# Binder variants against a DUF4142 domain-containing protein

The target is a DUF4142 domain-containing protein from Atlantibacter.

Target sequence: MQKRKTLKSLLAISAIAAMFSTVSVQAQTQTNAAQNSTAGQTASNARLSAGDEKALKDMAQANINEVAAARIALQKAQSSEVKTFAQKMIEDHGGALSKVQAVAQQKGVSLPTEPDAMHKDMAAKLEQQTGDAFDKMYMENAGTKDHEMVLSKLKSDAQNIKDPDVKALADAHIPVVEQHLKSAQQMSTQSGK

Starting binder sequence: MLEKLKNMSFSDLVDYMYDHKEEYASYEVVEELLEELGGLSEDQKEELREYAEYFKNMVKRAQ

Here is the predicted structure of the unmutated complex.
């Protein structure tokens, strides 16, 4: 009987993701687009294009990777600035992941649930570092390099998105990733001196 | 050089390729690396192929 309590505990998905993305829009579309909601429900069971699925999977993977690294940094970082950055990564990427998961579930797309191979290996290396060396490795890799690659991937994937819900996710991700990249670059250049 | 790359962890390999992104911004160069290295999982190989795409976009900077 714990399964229904667990599903209700996962309501963090619906409370954060639904309210973040479109609380006003959903209420508005409910009155004017009730038939669109019905058609949207029918369309949400339809297969997405390969580009739409790739974009969802890439966004999920990027958020999973960043949250995993940031959790390590929250525990191990030496600098309070790095811990603050890591906390922001957990909040922003965790919230974004929940939204991606909700759309993927609505669209019938299976998502990754673990860090990819590169980030599993990086996590193992981060666990071996301490002090300033930890901070430098985390900020250069999970902070700067990862966000540069994710931004490049997001912009490329966005050109191939056809589904409006998937497009909205990608459009919301890009400015957040850009902000994260700027913050990491400032911290990494300061650390490299 | 190949022996050095074979002894790297996967994240060190990716980091090396990132630091040499002009060289690895080519699918052909990456495929040759994958054949020479051996011992990579299919998931790791797929990840490295995707990195070539990212490097191409970064090196291009034609905006």
């Amino acid at each position: 009987m714990q399964k229904r309590k667990t599903l209700k505990s996962l309501l963090a998905i619906s409370a954060i993701a639904a309210m973040f993305s479109t609380v006003s829009v959903q209420a508005q579309t409910q009155t004017n687009a009730a038939q669109n909601s019905t058609a949207g429900q029918t369309a949400s069971n339809a297969r997405l294009s390969a580009g739409d699925e790739k974009a969802l999977k890439d966004m999920a993977q990027a958020n999973i990777n960043e949250v995993a690294a940031a959790r390590i940094a929250l525990q191990k970082a030496q600098s309070s600035e790095v811990k603050t950055f890591a906390q922001k990564m957990i909040e922003d990427h965790g919230g974004a992941l929940s939204k991606v998961q909700a759309v993927a579930q609505q669209k019938g797309v299976s998502l990754p649930t673990e860090p990819d191979a590169m980030h599993k290996d990086m996590a193992a290396k981060l666990e071996q570092q301490t002090g300033d060396a930890f901070d430098k490795m985390y900020m250069e890799n999970a902070g700067t390099k990862d966000h540069e690659m994710v931004l490049s991937k997001l912009k490329s994937d966005a050109q191939n998105i056809k589904d409006p819900d998937v497009k909205a996710l990608a459009d919301a991700h890009i400015p957040v990733v850009e902000q994260h990249l700027k913050s990491a670059q400032q911290m990494s250049t300061q650390s490299g001196k | 050089m190949l022996e050095k790359l074979k002894n790297m962890s996967f994240s060190d390999l990716v980091d090396y390729m990132y630091d040499h992104k002009e060289e690895y911004a080519s699918y052909e160069v990456v495929e040759e690396l994958l054949e020479e290295l051996g011992g990579l999982s299919e998931d790791q190989k797929e990840e490295l192929r995707e990195y070539a795409e990212y490097f191409k976009n970064m090196v291009k900077r034609a905006q």

All structures, and all gains or losses of affinity, are computed rather than measured.

## Helix 2 and the aromatic residues of helix 5

The predicted effect of Asp15Phe on affinity is strongly beneficial. Asp15, on binder helix 2, forms a salt bridge with target Lys145, whereas Phe15 lies against target Met118, Met122, Asn141, Lys145 and Met149. Covering this methionine-rich surface with a nonpolar ring appears to be worth much more than the charge pair. This variant becomes the running best.

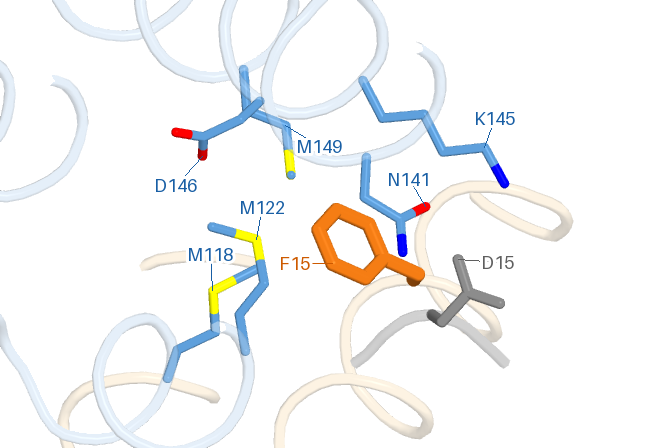
Asp15Phe, with the old side chain in gray, the new one in orange, and target residues including Met118, Met122, Lys145 and Met149 in blue. The close-ups each come from a single predicted structure, whose polar contacts are dashed; the text goes by what most predictions agree on, which may be fewer bonds.

In silico, the Tyr18Val/Asn57Gln variant's affinity falls far below that of the running best. Tyr18 rests on target Lys145, Glu148 and Met149 and hydrogen-bonds to that glutamate, but valine reaches only the methionine. On binder helix 5, Gln57 gains a hydrogen bond to target Ser156. The shorter side chain at 18 is the likelier cause, though neither mutation is tested alone.

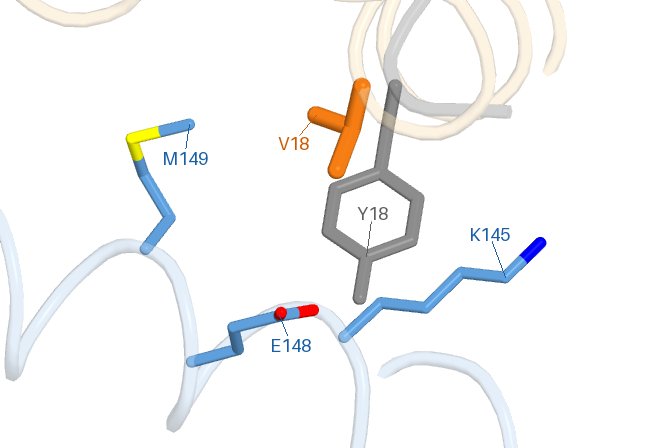
Tyr18Val beside target Lys145, Glu148 and Met149.

Modeling suggests that with Phe10Ile/Phe55Met the binder retains its affinity. Ile10 covers target Ala117, Met118 and Asp121 as phenylalanine does, though without the backbone hydrogen bond to the aspartate. Met55 only grazes target Met149, where Phe55 packs. Neither ring seems essential, but the running best is unchanged.

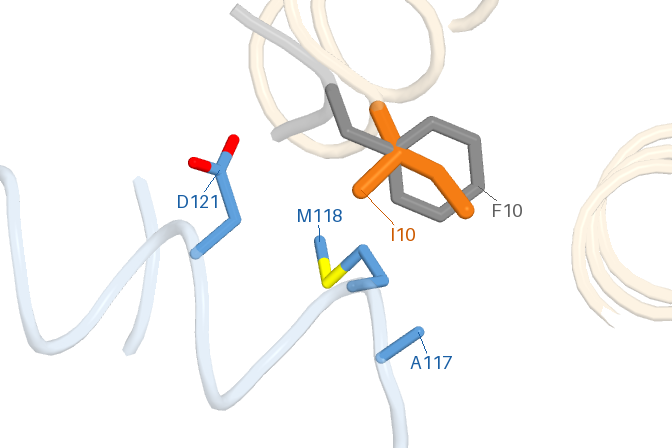
Phe10Ile beside target Ala117, Met118 and Asp121.

The computed effect of Phe10Met/Tyr51Phe is strongly detrimental. Met10 keeps contact with target Met118 but loses target Ala117 and Asp121, while Phe51 meets target Met149 as tyrosine does. Reduced coverage by position 10 may be responsible, although removing the Tyr51 hydroxyl could contribute.

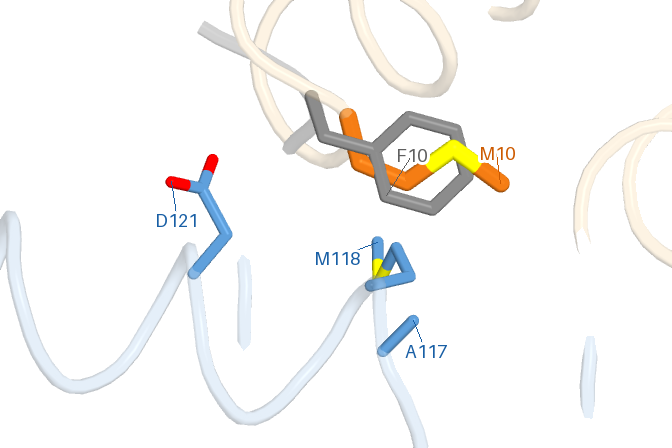
Phe10Met beside target Ala117, Met118 and Asp121.

For Tyr51Phe/Phe55Leu, predicted affinity declines relative to the running best. Phe51 still touches target Met149, but Leu55 makes no lasting contact. On binder helix 2, Val14 loses target Met149, and Tyr18 loses both its packing against target Lys145 and its hydrogen bond to target Glu148. The pair may therefore loosen the fit around the methionine.

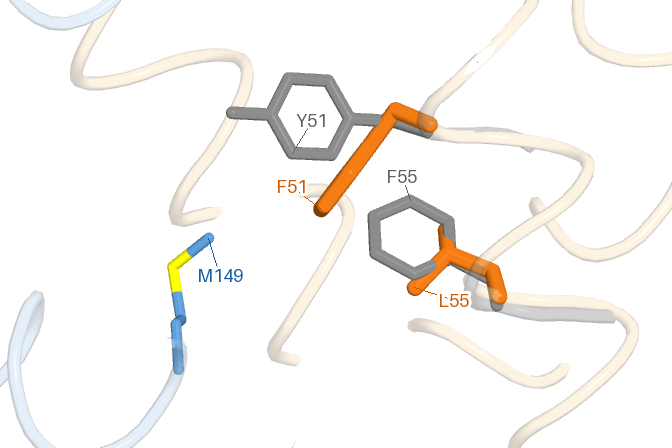
Tyr51Phe/Phe55Leu near target Met149, with the old binder superimposed on the new pose.

## Helix 5 and a position on helix 4

With Glu47Tyr/Tyr54Asp, modeling suggests that the binder loses affinity. Tyr47 removes a like-charge pairing with target Asp116, but gives up the glutamate's hydrogen bonds to the backbone of target Ala117 and Met118. Asp54 forms a salt bridge with target Lys153 in place of a hydrogen bond. The lost backbone bonds plausibly outweigh the better charge matching, though the two mutations cannot be separated.

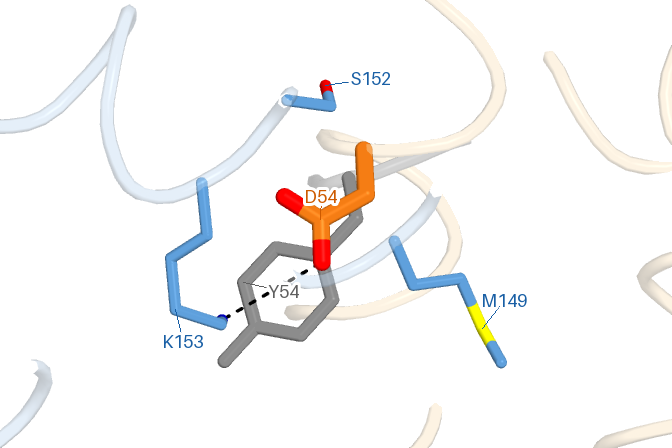
Tyr54Asp beside target Met149, Ser152 and Lys153.

Arg61Glu is expected to have no effect on affinity. Arginine lies against target Lys155, and glutamate forms a salt bridge with it. The new pair may do little more than repay the cost of displacing water from its charges, and it is not carried forward.

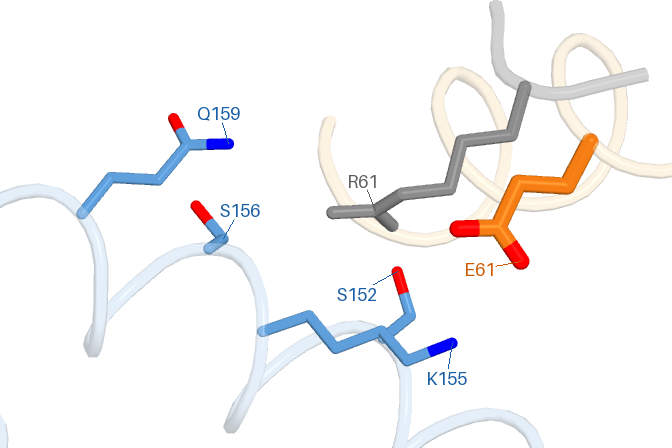
Arg61Glu beside target Ser152, Lys155, Ser156 and Gln159.

In silico, the Tyr27Leu/Tyr54Val variant's affinity improves greatly over the running best. Val54 loses the tyrosine's hydrogen bond to target Lys153 but still packs there, keeps the backbone hydrogen bond to target Ser152, and now reaches target Met149. Position 27, on binder helix 4, has no persistent target contact as either residue. Added nonpolar packing at 54 is a plausible explanation, but Leu27 could act through the binder's own fold. Both mutations are carried forward.

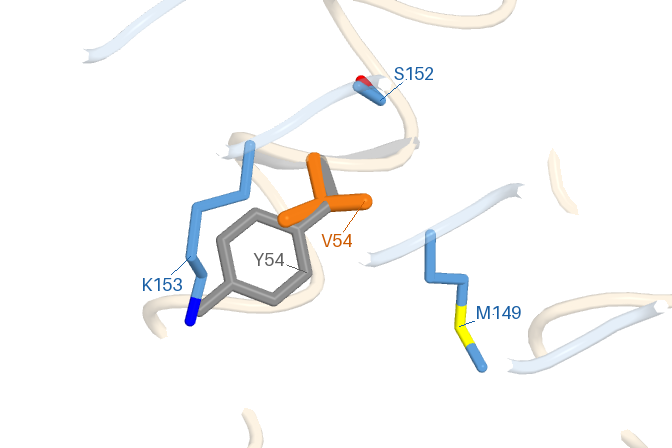
Tyr54Val beside target Met149, Ser152 and Lys153.

## Charged contacts and the methionine-rich surface

Modeling suggests that Asp12Glu/Arg61Lys preserves affinity. Glu12 keeps the salt bridge to target Lys125 and adds packing against it. Lys61 loses the arginine's hydrogen bond to target Ser152 and only brushes target Lys155. These charge-preserving mutations may be individually minor or may offset each other, and neither is kept.

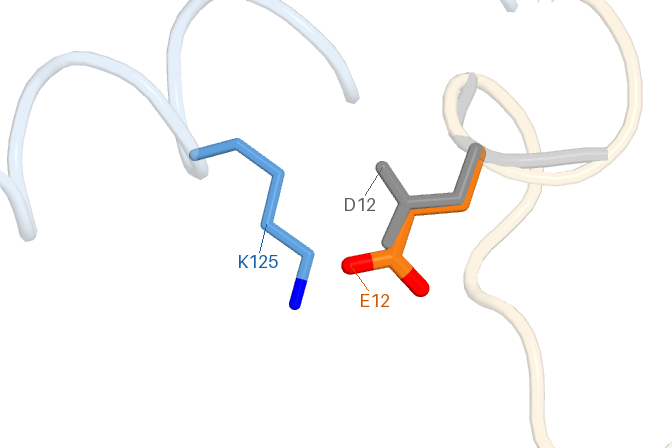
Asp12Glu beside target Lys125.

For Tyr18Arg, no change in affinity is expected. Arginine still lies along target Lys145 and Met149, and replaces the hydrogen bond to target Glu148 with a salt bridge, while binder Met58 loses touch with that glutamate. A long side chain with a polar tip apparently can stand in for the ring. The running best keeps Tyr18.

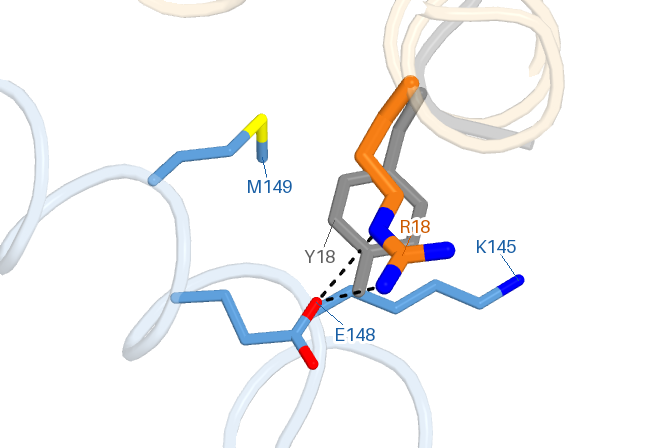
Tyr18Arg beside target Lys145, Glu148 and Met149.

The Phe15Thr/Tyr18Thr variant's computed affinity drops far below that of the running best. Thr15 leaves the target's methionines and only skims target Asn141 and Lys145, while Thr18 retains just target Met149. Binder Phe10 and Val54 also lose their backbone hydrogen bonds to the target. The small, polar threonines probably leave too much of this surface uncovered.

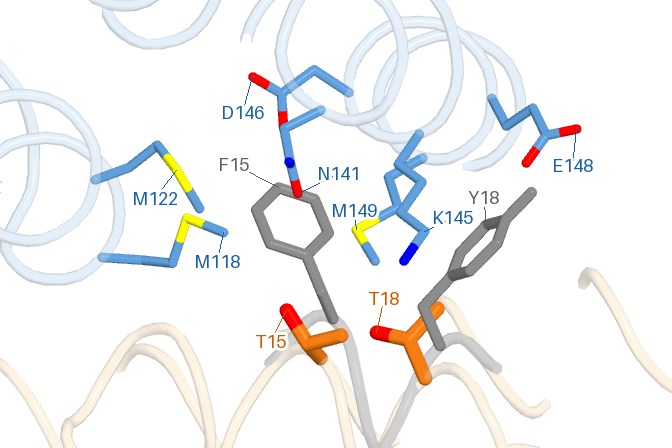
Phe15Thr/Tyr18Thr with target residues including Met118, Met122, Lys145, Glu148 and Met149.

With Glu50Asp, the modeled binder retains its affinity. Glu50 forms a salt bridge with target Lys54, whereas the shorter aspartate makes only marginal contact with target Lys153. The bridge thus appears dispensable, although Glu50 stays in the running best.

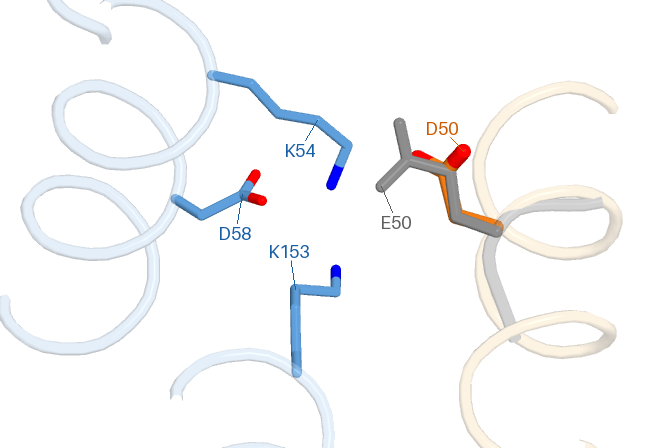
Glu50Asp beside target Lys54, Asp58 and Lys153.

The predicted effect of Phe15Met is neutral. Methionine loses target Met122 but still contacts target Met118, Asn141, Lys145 and Met149. This suggests that position 15 needs nonpolar bulk more than aromaticity. Phe15 is retained.

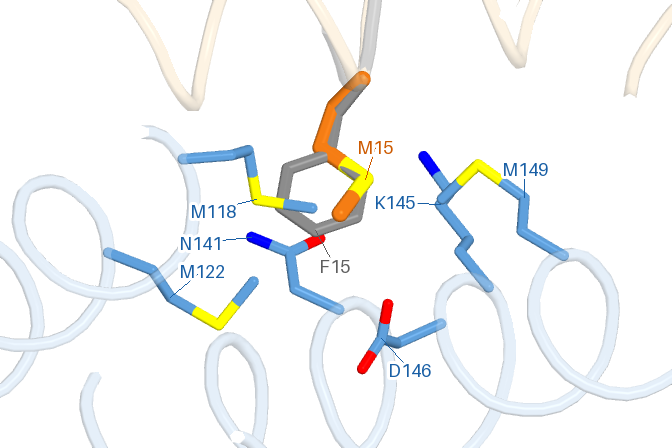
Phe15Met with target residues including Met118, Met122, Asn141, Lys145 and Met149.

## Around target Ser152 and Asp121

In silico, the Met58Asn variant's affinity declines sharply relative to the running best. Met58 spans target Glu148, Met149 and Ser152, while asparagine contacts only the serine, adding a hydrogen bond to it. Binder Tyr18 also loses its hydrogen bond to target Glu148, and binder Val54 loses target Met149. The long nonpolar side chain seems to support its neighbors' contacts as well as its own.

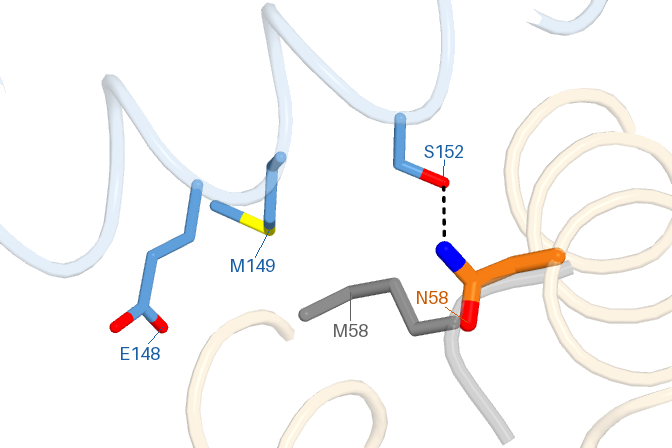
Met58Asn beside target Glu148, Met149 and Ser152.

Modeling suggests that Asn57Tyr leaves affinity about the same. Tyrosine trades a hydrogen bond to target Ser156 for packing against target Ser152, Lys155 and Ser156, and binder Val54 loses its backbone hydrogen bond to target Ser152. Gains and losses may cancel, and the mutation is not adopted.

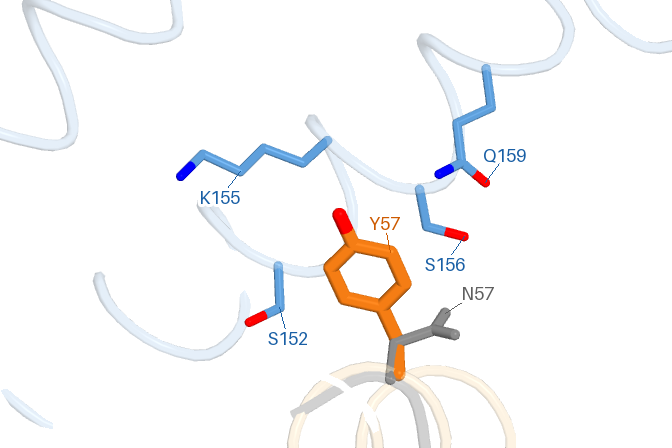
Asn57Tyr beside target Ser152, Lys155, Ser156 and Gln159.

The predicted effect of Ser11Arg/Tyr18Val is strongly detrimental. In the running best, Ser11 hydrogen-bonds to target Asp121 through both backbone and side chain and sits against target Met122, while Tyr18 bonds to target Glu148. The variant cannot be placed reliably on the target, so no new contacts explain the result. Arginine may be too large for the serine's site, but Tyr18Val also appears in another much poorer variant and could account for the loss itself.

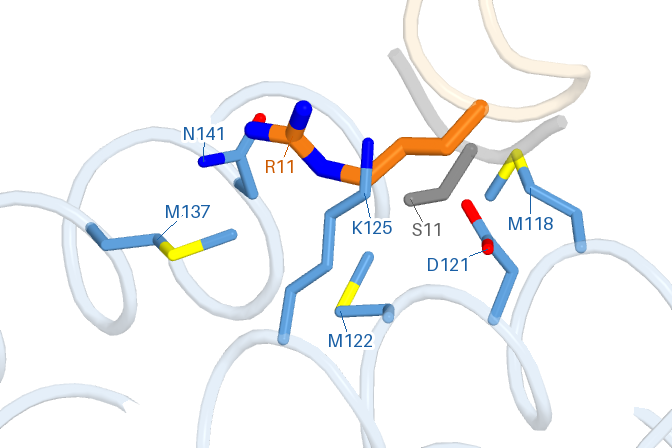
Ser11Arg with target residues including Met118, Asp121, Met122 and Lys125.

## The whole interface

The best design overall carries Asp15Phe/Tyr27Leu/Tyr54Val and is predicted to bind far better than the start, with a confidently modeled interface.

Final binder sequence: MLEKLKNMSFSDLVFYMYDHKEEYASLEVVEELLEELGGLSEDQKEELREYAEVFKNMVKRAQ

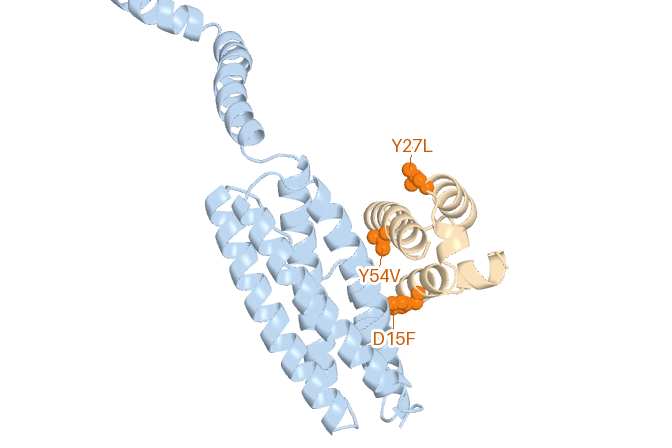
The final complex, with the target in pale blue, the binder in pale orange, and side chains that differ from the start as orange spheres.

The predictions favor nonpolar coverage of the target's methionines, especially Met118 and Met149, by binder helices 2 and 5. On the binder, this means a large hydrophobic residue at 15 (Phe or Met), methionine at 58, and a long side chain at 18 (Tyr or Arg) whose polar tip reaches target Glu148. Phe or Ile suits position 10, and Val54 is favored in combination with Leu27. The hydrogen bonds of binder Ser11 and Glu47, and the tyrosine at 51, seem worth preserving, although that evidence comes only from paired mutations.

The predictions disfavor short polar residues at 15 and 58, and every variant with valine or threonine at 18 fares much worse. The mutations tried at 12, 50, 57 and 61 make little computed difference, so a new salt bridge or hydrogen bond is not expected to justify giving up packing on the methionine-rich surface.